Researcher: The target is holo-[acyl-carrier-protein] synthase from Pseudomonadota, and the binder is a nanobody.

Target sequence: MIFGIGTDLVCVARIQSNLDRFGDRFARRILNQEEFKEYQSNKRKPYFLAKRFAAKEAAAKAMGTGFSDGIGMQQISVINNKRGQPRLRFEAKALAFIRAQDIVASHLSISDERDHAIAFVTLEKP

Starting nanobody: QVQLQESGGGLVQAGGSLRLSCAASGSTLSDYLAGWYRQAPGKEREFVATIITDGYTFYADSVKGRFTISRDNAKNTVYLQMNSLKPEDTAVYYCAVTPLSVEPSVGANKYWGQGTQVTVSS

Here is the predicted structure of the unmutated complex.
């Protein structure tokens, strides 16, 4: 059963502008420590960050919470499985919410085109 | 490997109170997100409460204001204080733990206790 769905469309130029203005502090607000290490070695930082921002926003929309009640972007991370597919990892208050709502699966798809990144999240309950 | 043992269940009249305990061995509870679940006869197991490492708690809507989850890291034990009990709280109560970060998708709780029966008479 679908618990919720969420999508988010992100302008890469806006991400680039924030990176130009605030540097890595902007990225640290979005990324957890493991993701930030990956970001630092990435050769296309604005695209990397745009995709991660879109994925986390889409996840929060699918949850129906946004980033409220102590749920923050760093608690919802994107990891890749061995086949390179992006997956969501939940921790802290975001994970507590997932368990409280009996959400048993998450699905993430990310796409980007020259100027934008888009993410799509579905969350399933039994 | 973590082993969980619940205790404190029993028969109680509606409006009464019980305190459940979940003692962990084989690993430290602070390495896990701990929670309580329950299963009534003929129903699916449902979430009751969870506590994270920093002490933040989440509750099912049906138990908010009546149940309190807590943790004693020195005793490696999680508690569920159940007040104002109702007949619909009758169930087997399970303690469960999951890793603090769940890869690569939302997973089930990794370790479960054997359960303790709570029966609330009207």
């Amino acid at each position: 059963m679908i618990f919720g769905i969420g999508t988010d469309l992100v302008c890469v130029a806006r991400i680039q502008s924030n990176l130009d203005r605030f540097g890595d502090r902007f990225a640290r607000r979005i990324l957890n420590q493991e993701e930030f290490k990956e970001y630092q070695s990435n050769k296309r930082k604005p695209y990397f960050l745009a995709k991660r921002f879109a994925a986390k926003e889409a996840a929060a929309k699918a949850m129906g919470t946004g980033f409220s009640d102590g749920i923050g972007m760093q608690q919802i991370s994107v990891i890749n499985n061995k086949r390179g597919q992006p997956r969501l990892r939940f921790e802290a208050k975001a994970l507590a919410f997932i368990r409280a709502q009996d959400i048993v699966a998450s699905h993430l798809s990310i796409s980007d085109e020259r100027d934008h990144a888009i993410a799509f999240v579905t969350l399933e309950k039994p | 490997q973590v082993q969980l043992q619940e205790s404190g269940g029993g028969l109680v009249q509606a409006g009464g109170s019980l305190r459940l305990s979940c003692a962990a061995s084989g690993s430290t509870l602070s390495d896990y997100l701990a929670g309580w679940y329950r299963q009534a006869p003929g129903k699916e197991r449902e979430f009751v409460a969870t506590i994270i490492t920093d002490g933040y708690t989440f509750y099912a809507d049906s138990v908010k204001g009546r149940f309190t989850i807590s943790r004693d890291n020195a005793k490696n034990t999680v508690y569920l204080q159940m007040n104002s009990l109702k007949p619909e709280d009758t169930a087997v109560y399970y303690c469960a733990v999951t890793p603090l970060s769940v890869e690569p998708s939302v997973g089930a709780n990794k370790y479960w206790g054997q359960g303790t029966q709570v029966t609330v008479s009207s």

Where does it sit?

Modeller: Mainly on a target strand around Arg87 to Phe90, the following loop, and a helix spanning Lys93 to Ala100. Numbering runs sequentially along each chain, not by an antibody scheme. All structures and outcomes here come from computation, not from an assay. Each candidate is compared with the template, the best design so far.

Researcher: Would S101D make the binder better?

Modeller: Probably not; it looks far worse. In CDR3, Ser101 hydrogen-bonds to and packs against the target's Arg89. Aspartate might seem a natural partner for arginine, but the candidate has no reliable pose, so contacts cannot explain the loss.

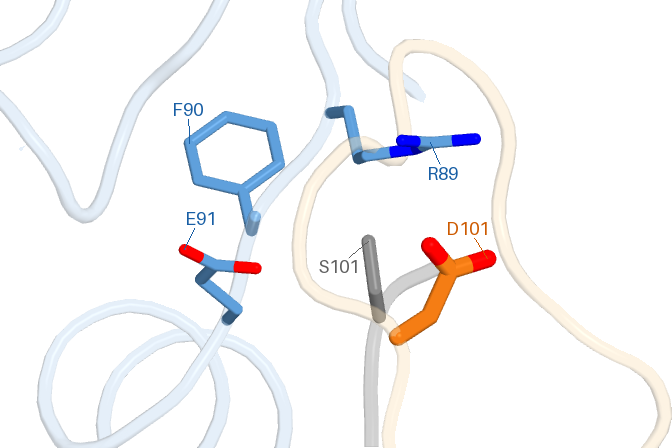
S101D laid onto the template's pose near target Arg89, Phe90 and Glu91, with the old side chain gray, the new one orange and target residues blue. Here and below, any dashes link polar atoms that lie close in one sampled model; the discussion ignores those that don't recur across predictions.

Researcher: Is binding gained or reduced with S101K and V106S?

Modeller: Gained, by a large predicted margin. Lys101 forms a salt bridge with target Glu34 and lies against Arg89 and Glu91, despite sharing Arg89's charge. Binder position 106 loses its packing on target Val104, while binder Glu103 trades target Ile79 for a salt bridge with Arg87. The new charge pairs plausibly help, though neither mutation is tested alone. Both enter the template.

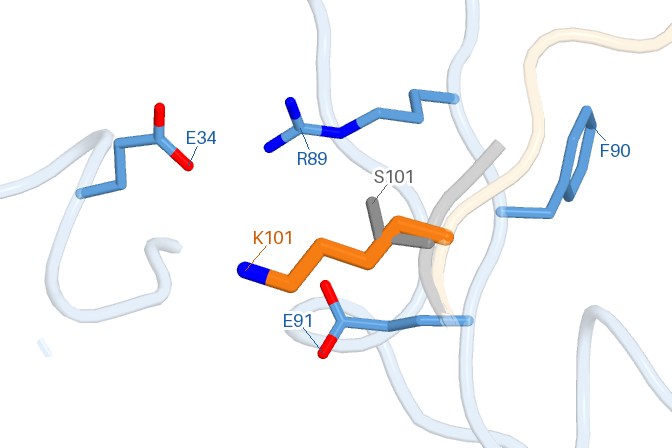
S101K with target Glu34, Arg89, Phe90 and Glu91.

Researcher: Assess whether Y56R with P104I damages binding to the target.

Modeller: It does; predicted binding suffers badly. In CDR2, Tyr56 rests on target Lys93, whereas arginine only grazes it and brings a like charge. In CDR3, Ile104 keeps proline's contacts with target Phe90 and Ala105 and adds Ile98 and Val104, but binder Ser105 loses a hydrogen bond to the target backbone. Repulsion or a looser loop could be responsible.

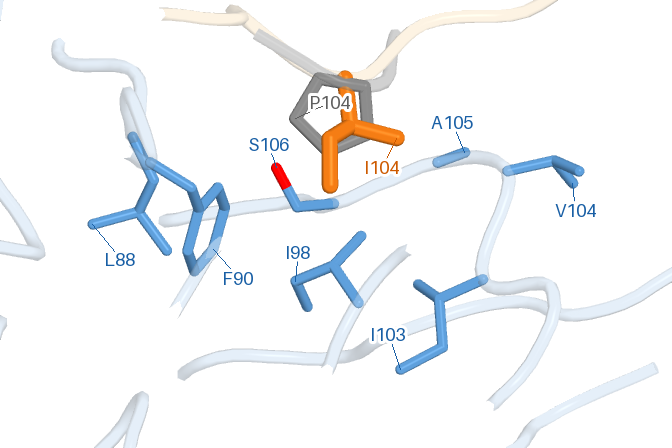
P104I with target Phe90, Ile98, Val104 and Ala105.

Researcher: Is L33A likely to make the binder stickier toward the target?

Modeller: No, likely much less sticky. Leu33 in CDR1 packs against Leu95 and Ala96 on the target helix. Alanine makes no lasting contact, which suggests this hydrophobic patch needs a longer side chain to cover it.

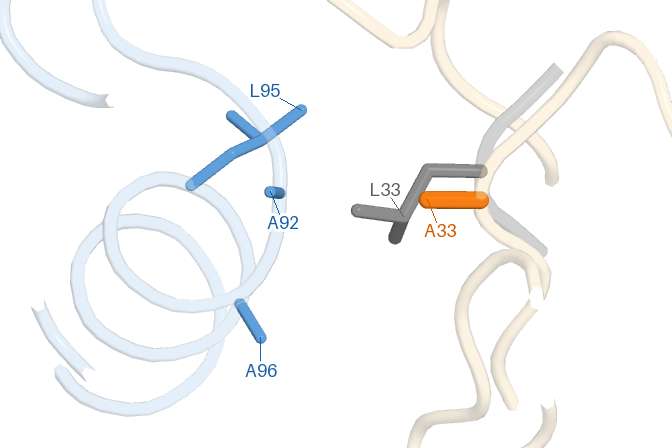
L33A with target Ala92, Leu95 and Ala96.

Researcher: Might you tell me if I52F makes this a weaker binder?

Modeller: Yes, a much weaker one in the prediction. Ile52 in CDR2 sits against target Ala92 and Lys93. With phenylalanine, no dependable pose emerges; the ring may be too bulky for the start of the helix.

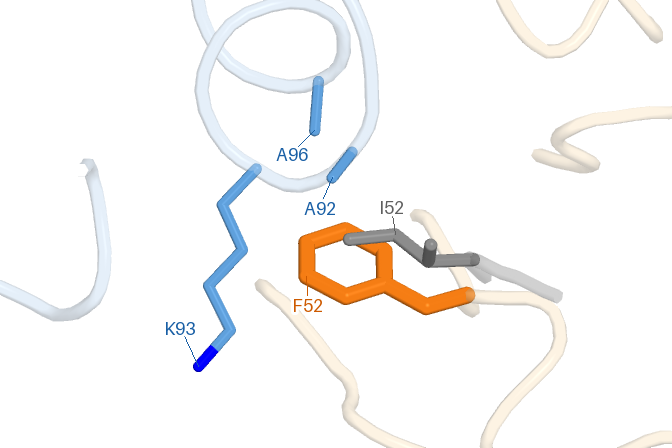
I52F with target Ala92, Lys93 and Ala96.

Researcher: Would L33F with P104S make the binder better?

Modeller: Probably not; it looks far worse. Binder Leu33 covers target Leu95 and Ala96, and binder Pro104 meets target Phe90 and Ala105. The candidate's placement is uncertain, so I cannot separate possible crowding by the ring from loss of proline's rigidity and packing.

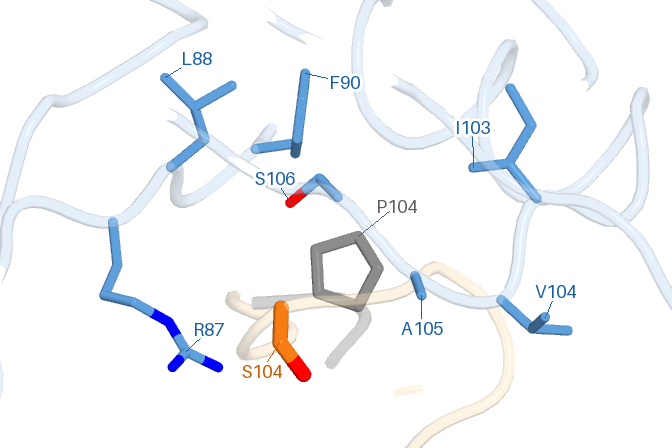
P104S laid onto the template's pose near target Phe90, Val104 and Ala105.

Researcher: Is binding gained or reduced with L100Y and S105T?

Modeller: Sharply reduced, the prediction says. In CDR3, Leu100 brushes target Phe90, Glu91, Ala92 and Leu95, while Ser105 hydrogen-bonds to the backbone of target Ser106. Both mutations add bulk, but without a trustworthy pose neither can be singled out.

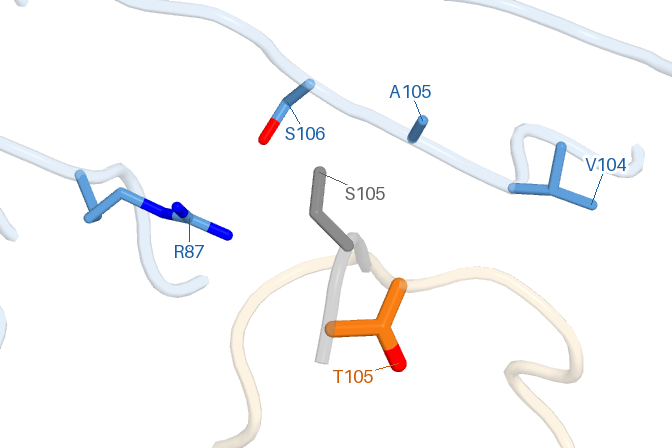
S105T laid onto the template's pose near target Arg87, Ala105 and Ser106.

Researcher: Assess whether E103D damages binding.

Modeller: It doesn't; predicted binding improves. Aspartate at this CDR3 position keeps glutamate's packing and salt bridge with target Arg87, and neighbouring binder Pro104 gains contact with target Val104. The shorter acid may let the loop settle closer while preserving the charge pair. E103D joins the template.

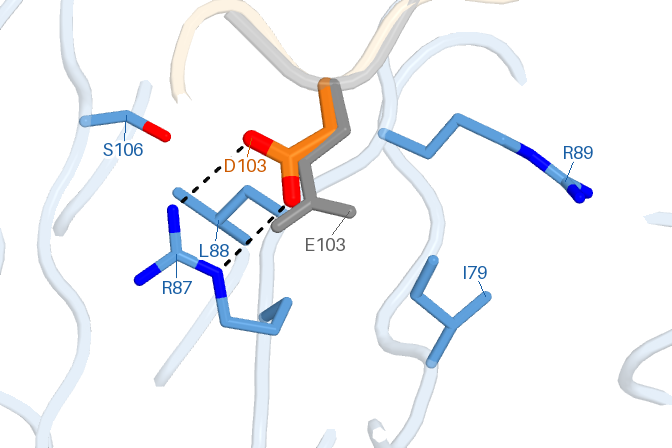
E103D with target Ile79, Arg87 and Arg89.

Researcher: Are T50Q and L100M likely to make the binder stickier?

Modeller: No, likely far less sticky. Gln50 in CDR2 packs on target Ala96 as threonine does, and Met100 skims the same target residues as leucine. The contacts leave this loss unexplained.

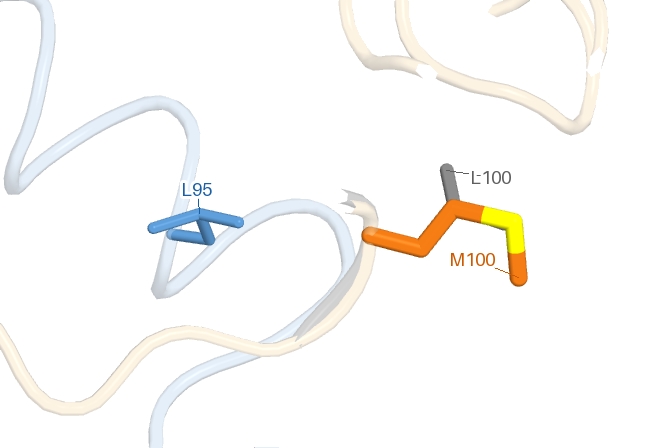
L100M beside target Leu95.

Researcher: I was wondering whether K101Q makes this a weaker binder.

Modeller: Yes, it is predicted to be much weaker. Glutamine still lies against target Arg89 and Glu91, and even hydrogen-bonds to Glu91, but the salt bridge to Glu34 disappears. That suggests lysine's charge pair is worth more than a neutral hydrogen bond, even with Arg89 nearby.

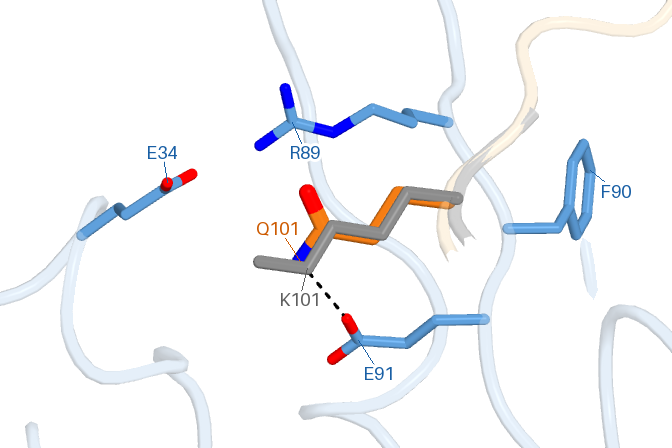
K101Q with target Glu34, Arg89 and Glu91.

Researcher: Would T98R with A108Y make the binder better?

Modeller: Probably not; it looks much worse. In CDR3, Thr98 rests against target Arg99, and Ala108 has no stable target contact. The candidate yields no convincing pose. Setting arginine beside arginine could be unfavorable, but the added tyrosine could also disturb the loop.

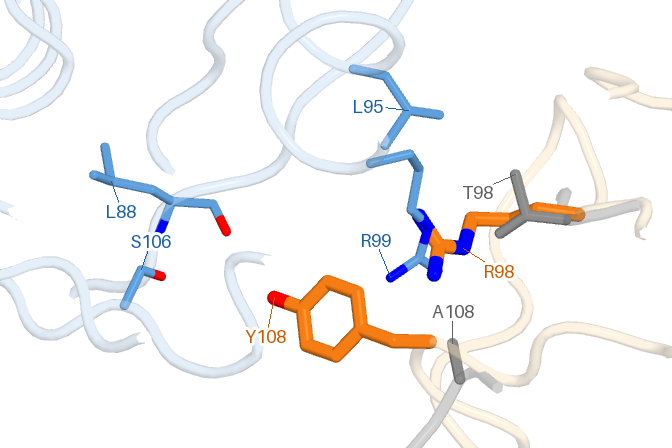
T98R and A108Y laid onto the template's pose near target Leu88, Leu95, Arg99 and Ser106.

Researcher: Is binding gained or reduced with D103E and S105D?

Modeller: Greatly reduced, as modelled. Binder Asp105 takes over the salt bridge with target Arg87, while Glu103 lies against target Ile79 and Arg89 instead. Serine's hydrogen bonds to Arg87 and the backbone of target Ser106 are gone. The acids may compete for one arginine, and the candidate also undoes the favorable E103D.

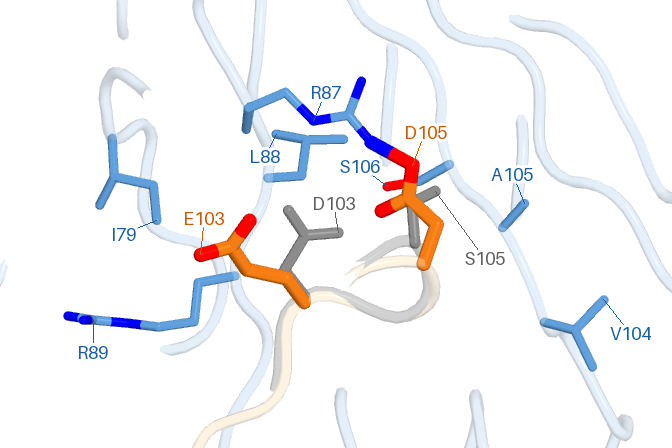
D103E and S105D with target Ile79, Arg87, Arg89 and Ser106.

Researcher: Assess whether L100F damages binding.

Modeller: It does; computed binding suffers heavily. Like leucine, phenylalanine makes only glancing contact with target Phe90, Glu91, Ala92 and Leu95, so the contacts offer no explanation. Leucine may help shape CDR3, but that is an inference.

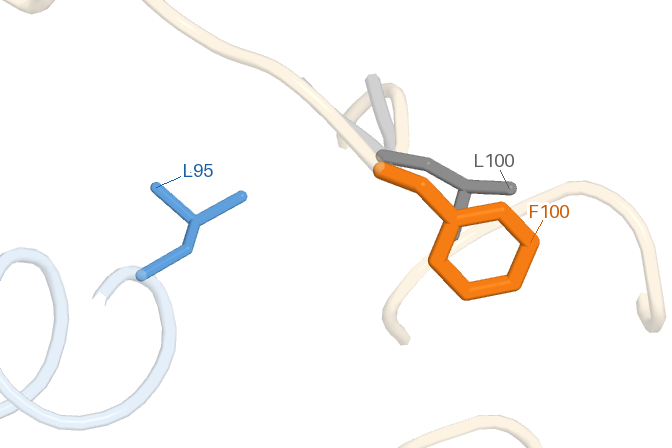
L100F beside target Leu95.

Researcher: Are I52Y and L100Y likely to make the binder stickier?

Modeller: No, likely much less sticky. Binder Ile52 packs on target Ala92, with binder Leu100 lightly touching the same region. The two tyrosines give no reliable pose. This fits the losses with phenylalanine at each position, though their shares cannot be separated.

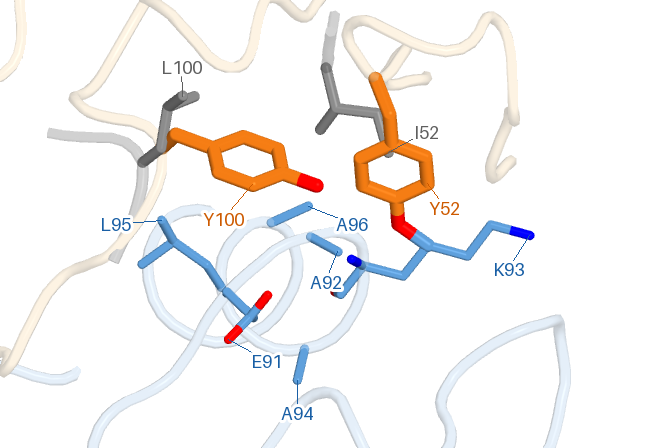
I52Y and L100Y with target Glu91, Ala92, Lys93 and Leu95.

Researcher: Could you tell me if K101H makes this a weaker binder?

Modeller: Yes, it is expected to be far weaker. Histidine behaves like glutamine, packing on target Arg89 and Glu91 and hydrogen-bonding to Glu91, without the bridge to Glu34. Being shorter and mostly neutral, it apparently cannot stand in for lysine.

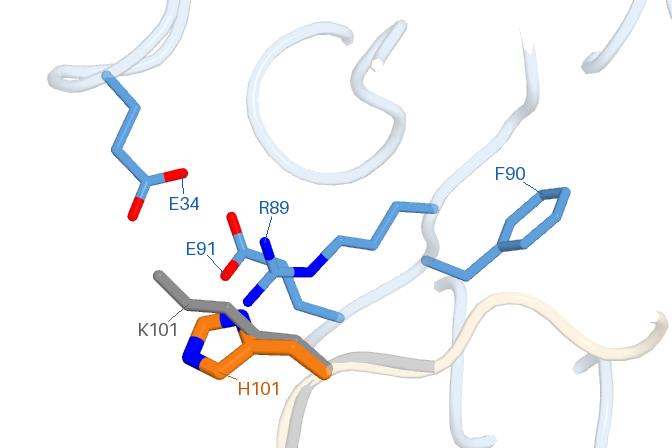
K101H with target Glu34, Arg89 and Glu91.

Researcher: Would Y56H with T98S make the binder better?

Modeller: Probably, yes. His56 keeps tyrosine's packing on target Lys93 and adds a hydrogen bond to it. Ser98 hydrogen-bonds to target Arg99, where the template's threonine only packs, and the backbone of binder Asn109 now bonds to Arg99 too. Smaller polar groups seem to suit these basic residues, though the credit cannot be divided. The template takes both mutations.

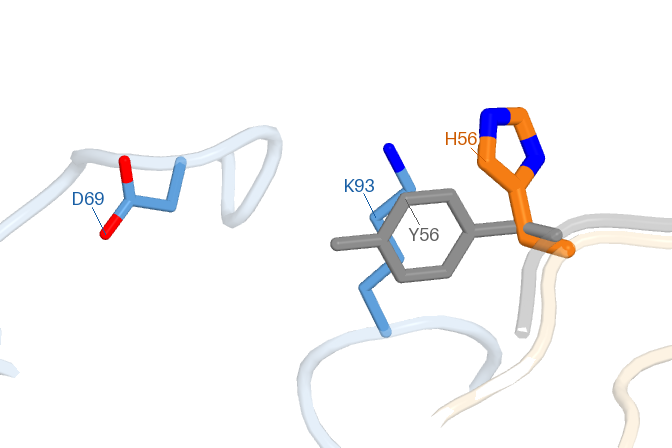
Y56H with target Asp69 and Lys93.

Researcher: Is binding gained or reduced with S98I?

Modeller: Reduced, and the predicted drop is large. Isoleucine packs against target Leu95 and Arg99 but lacks serine's hydrogen-bonding hydroxyl. Binder Asn109 also loses its hydrogen bonds to Arg99, and binder Pro104 its contact with target Ile98. The added hydrophobic contact apparently cannot repay the lost polar network.

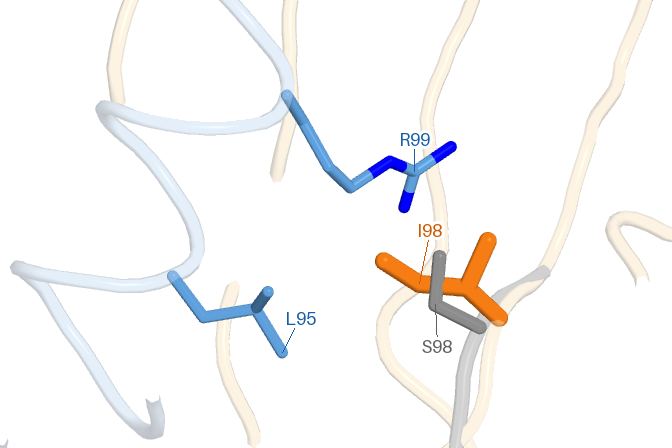
S98I with target Leu95 and Arg99.

Researcher: Which design comes out best overall?

Modeller: The one carrying Y56H, T98S, S101K, E103D and V106S. It is predicted to bind far better than the start, with a confidently modelled interface.

Final nanobody: QVQLQESGGGLVQAGGSLRLSCAASGSTLSDYLAGWYRQAPGKEREFVATIITDGHTFYADSVKGRFTISRDNAKNTVYLQMNSLKPEDTAVYYCAVSPLKVDPSSGANKYWGQGTQVTVSS

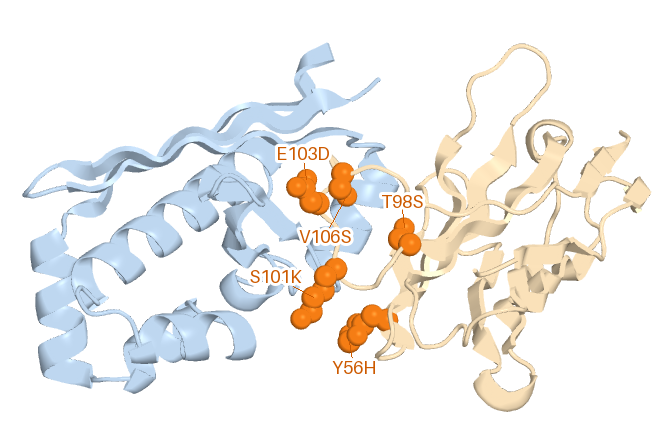
The final complex, with the target pale blue, the binder pale orange and side chains that differ from the start as orange spheres.

Researcher: What does this target want from a binder?

Modeller: The predictions favor closely fitted hydrophobic packing bordered by specific polar contacts. On the target helix and the loop before it, that means binder Leu33 over Leu95 and Ala96, and binder Ile52 against Ala92. Binder Phe47, Thr50 and Phe58 also line the helix. In CDR3, Val102 pairs backbone to backbone with target Phe90, and Pro104 packs beside it.

Around that core, they favor a long, positive side chain at binder position 101 for target Glu34, and a short acid at 103 for target Arg87. Ser105 bonds to that arginine and the target backbone. A small hydroxyl at 98, together with Asn109, suits target Arg99, and a ring at 56 suits target Lys93, with support for histidine coming only from a paired mutation.

They disfavor shrinking Leu33, aromatic rings at 52 or 100, losing the positive charge at 101, and isoleucine at 98. Replacements at 50, 104 and 105 fare poorly too, but only in combinations, so those cautions are less certain.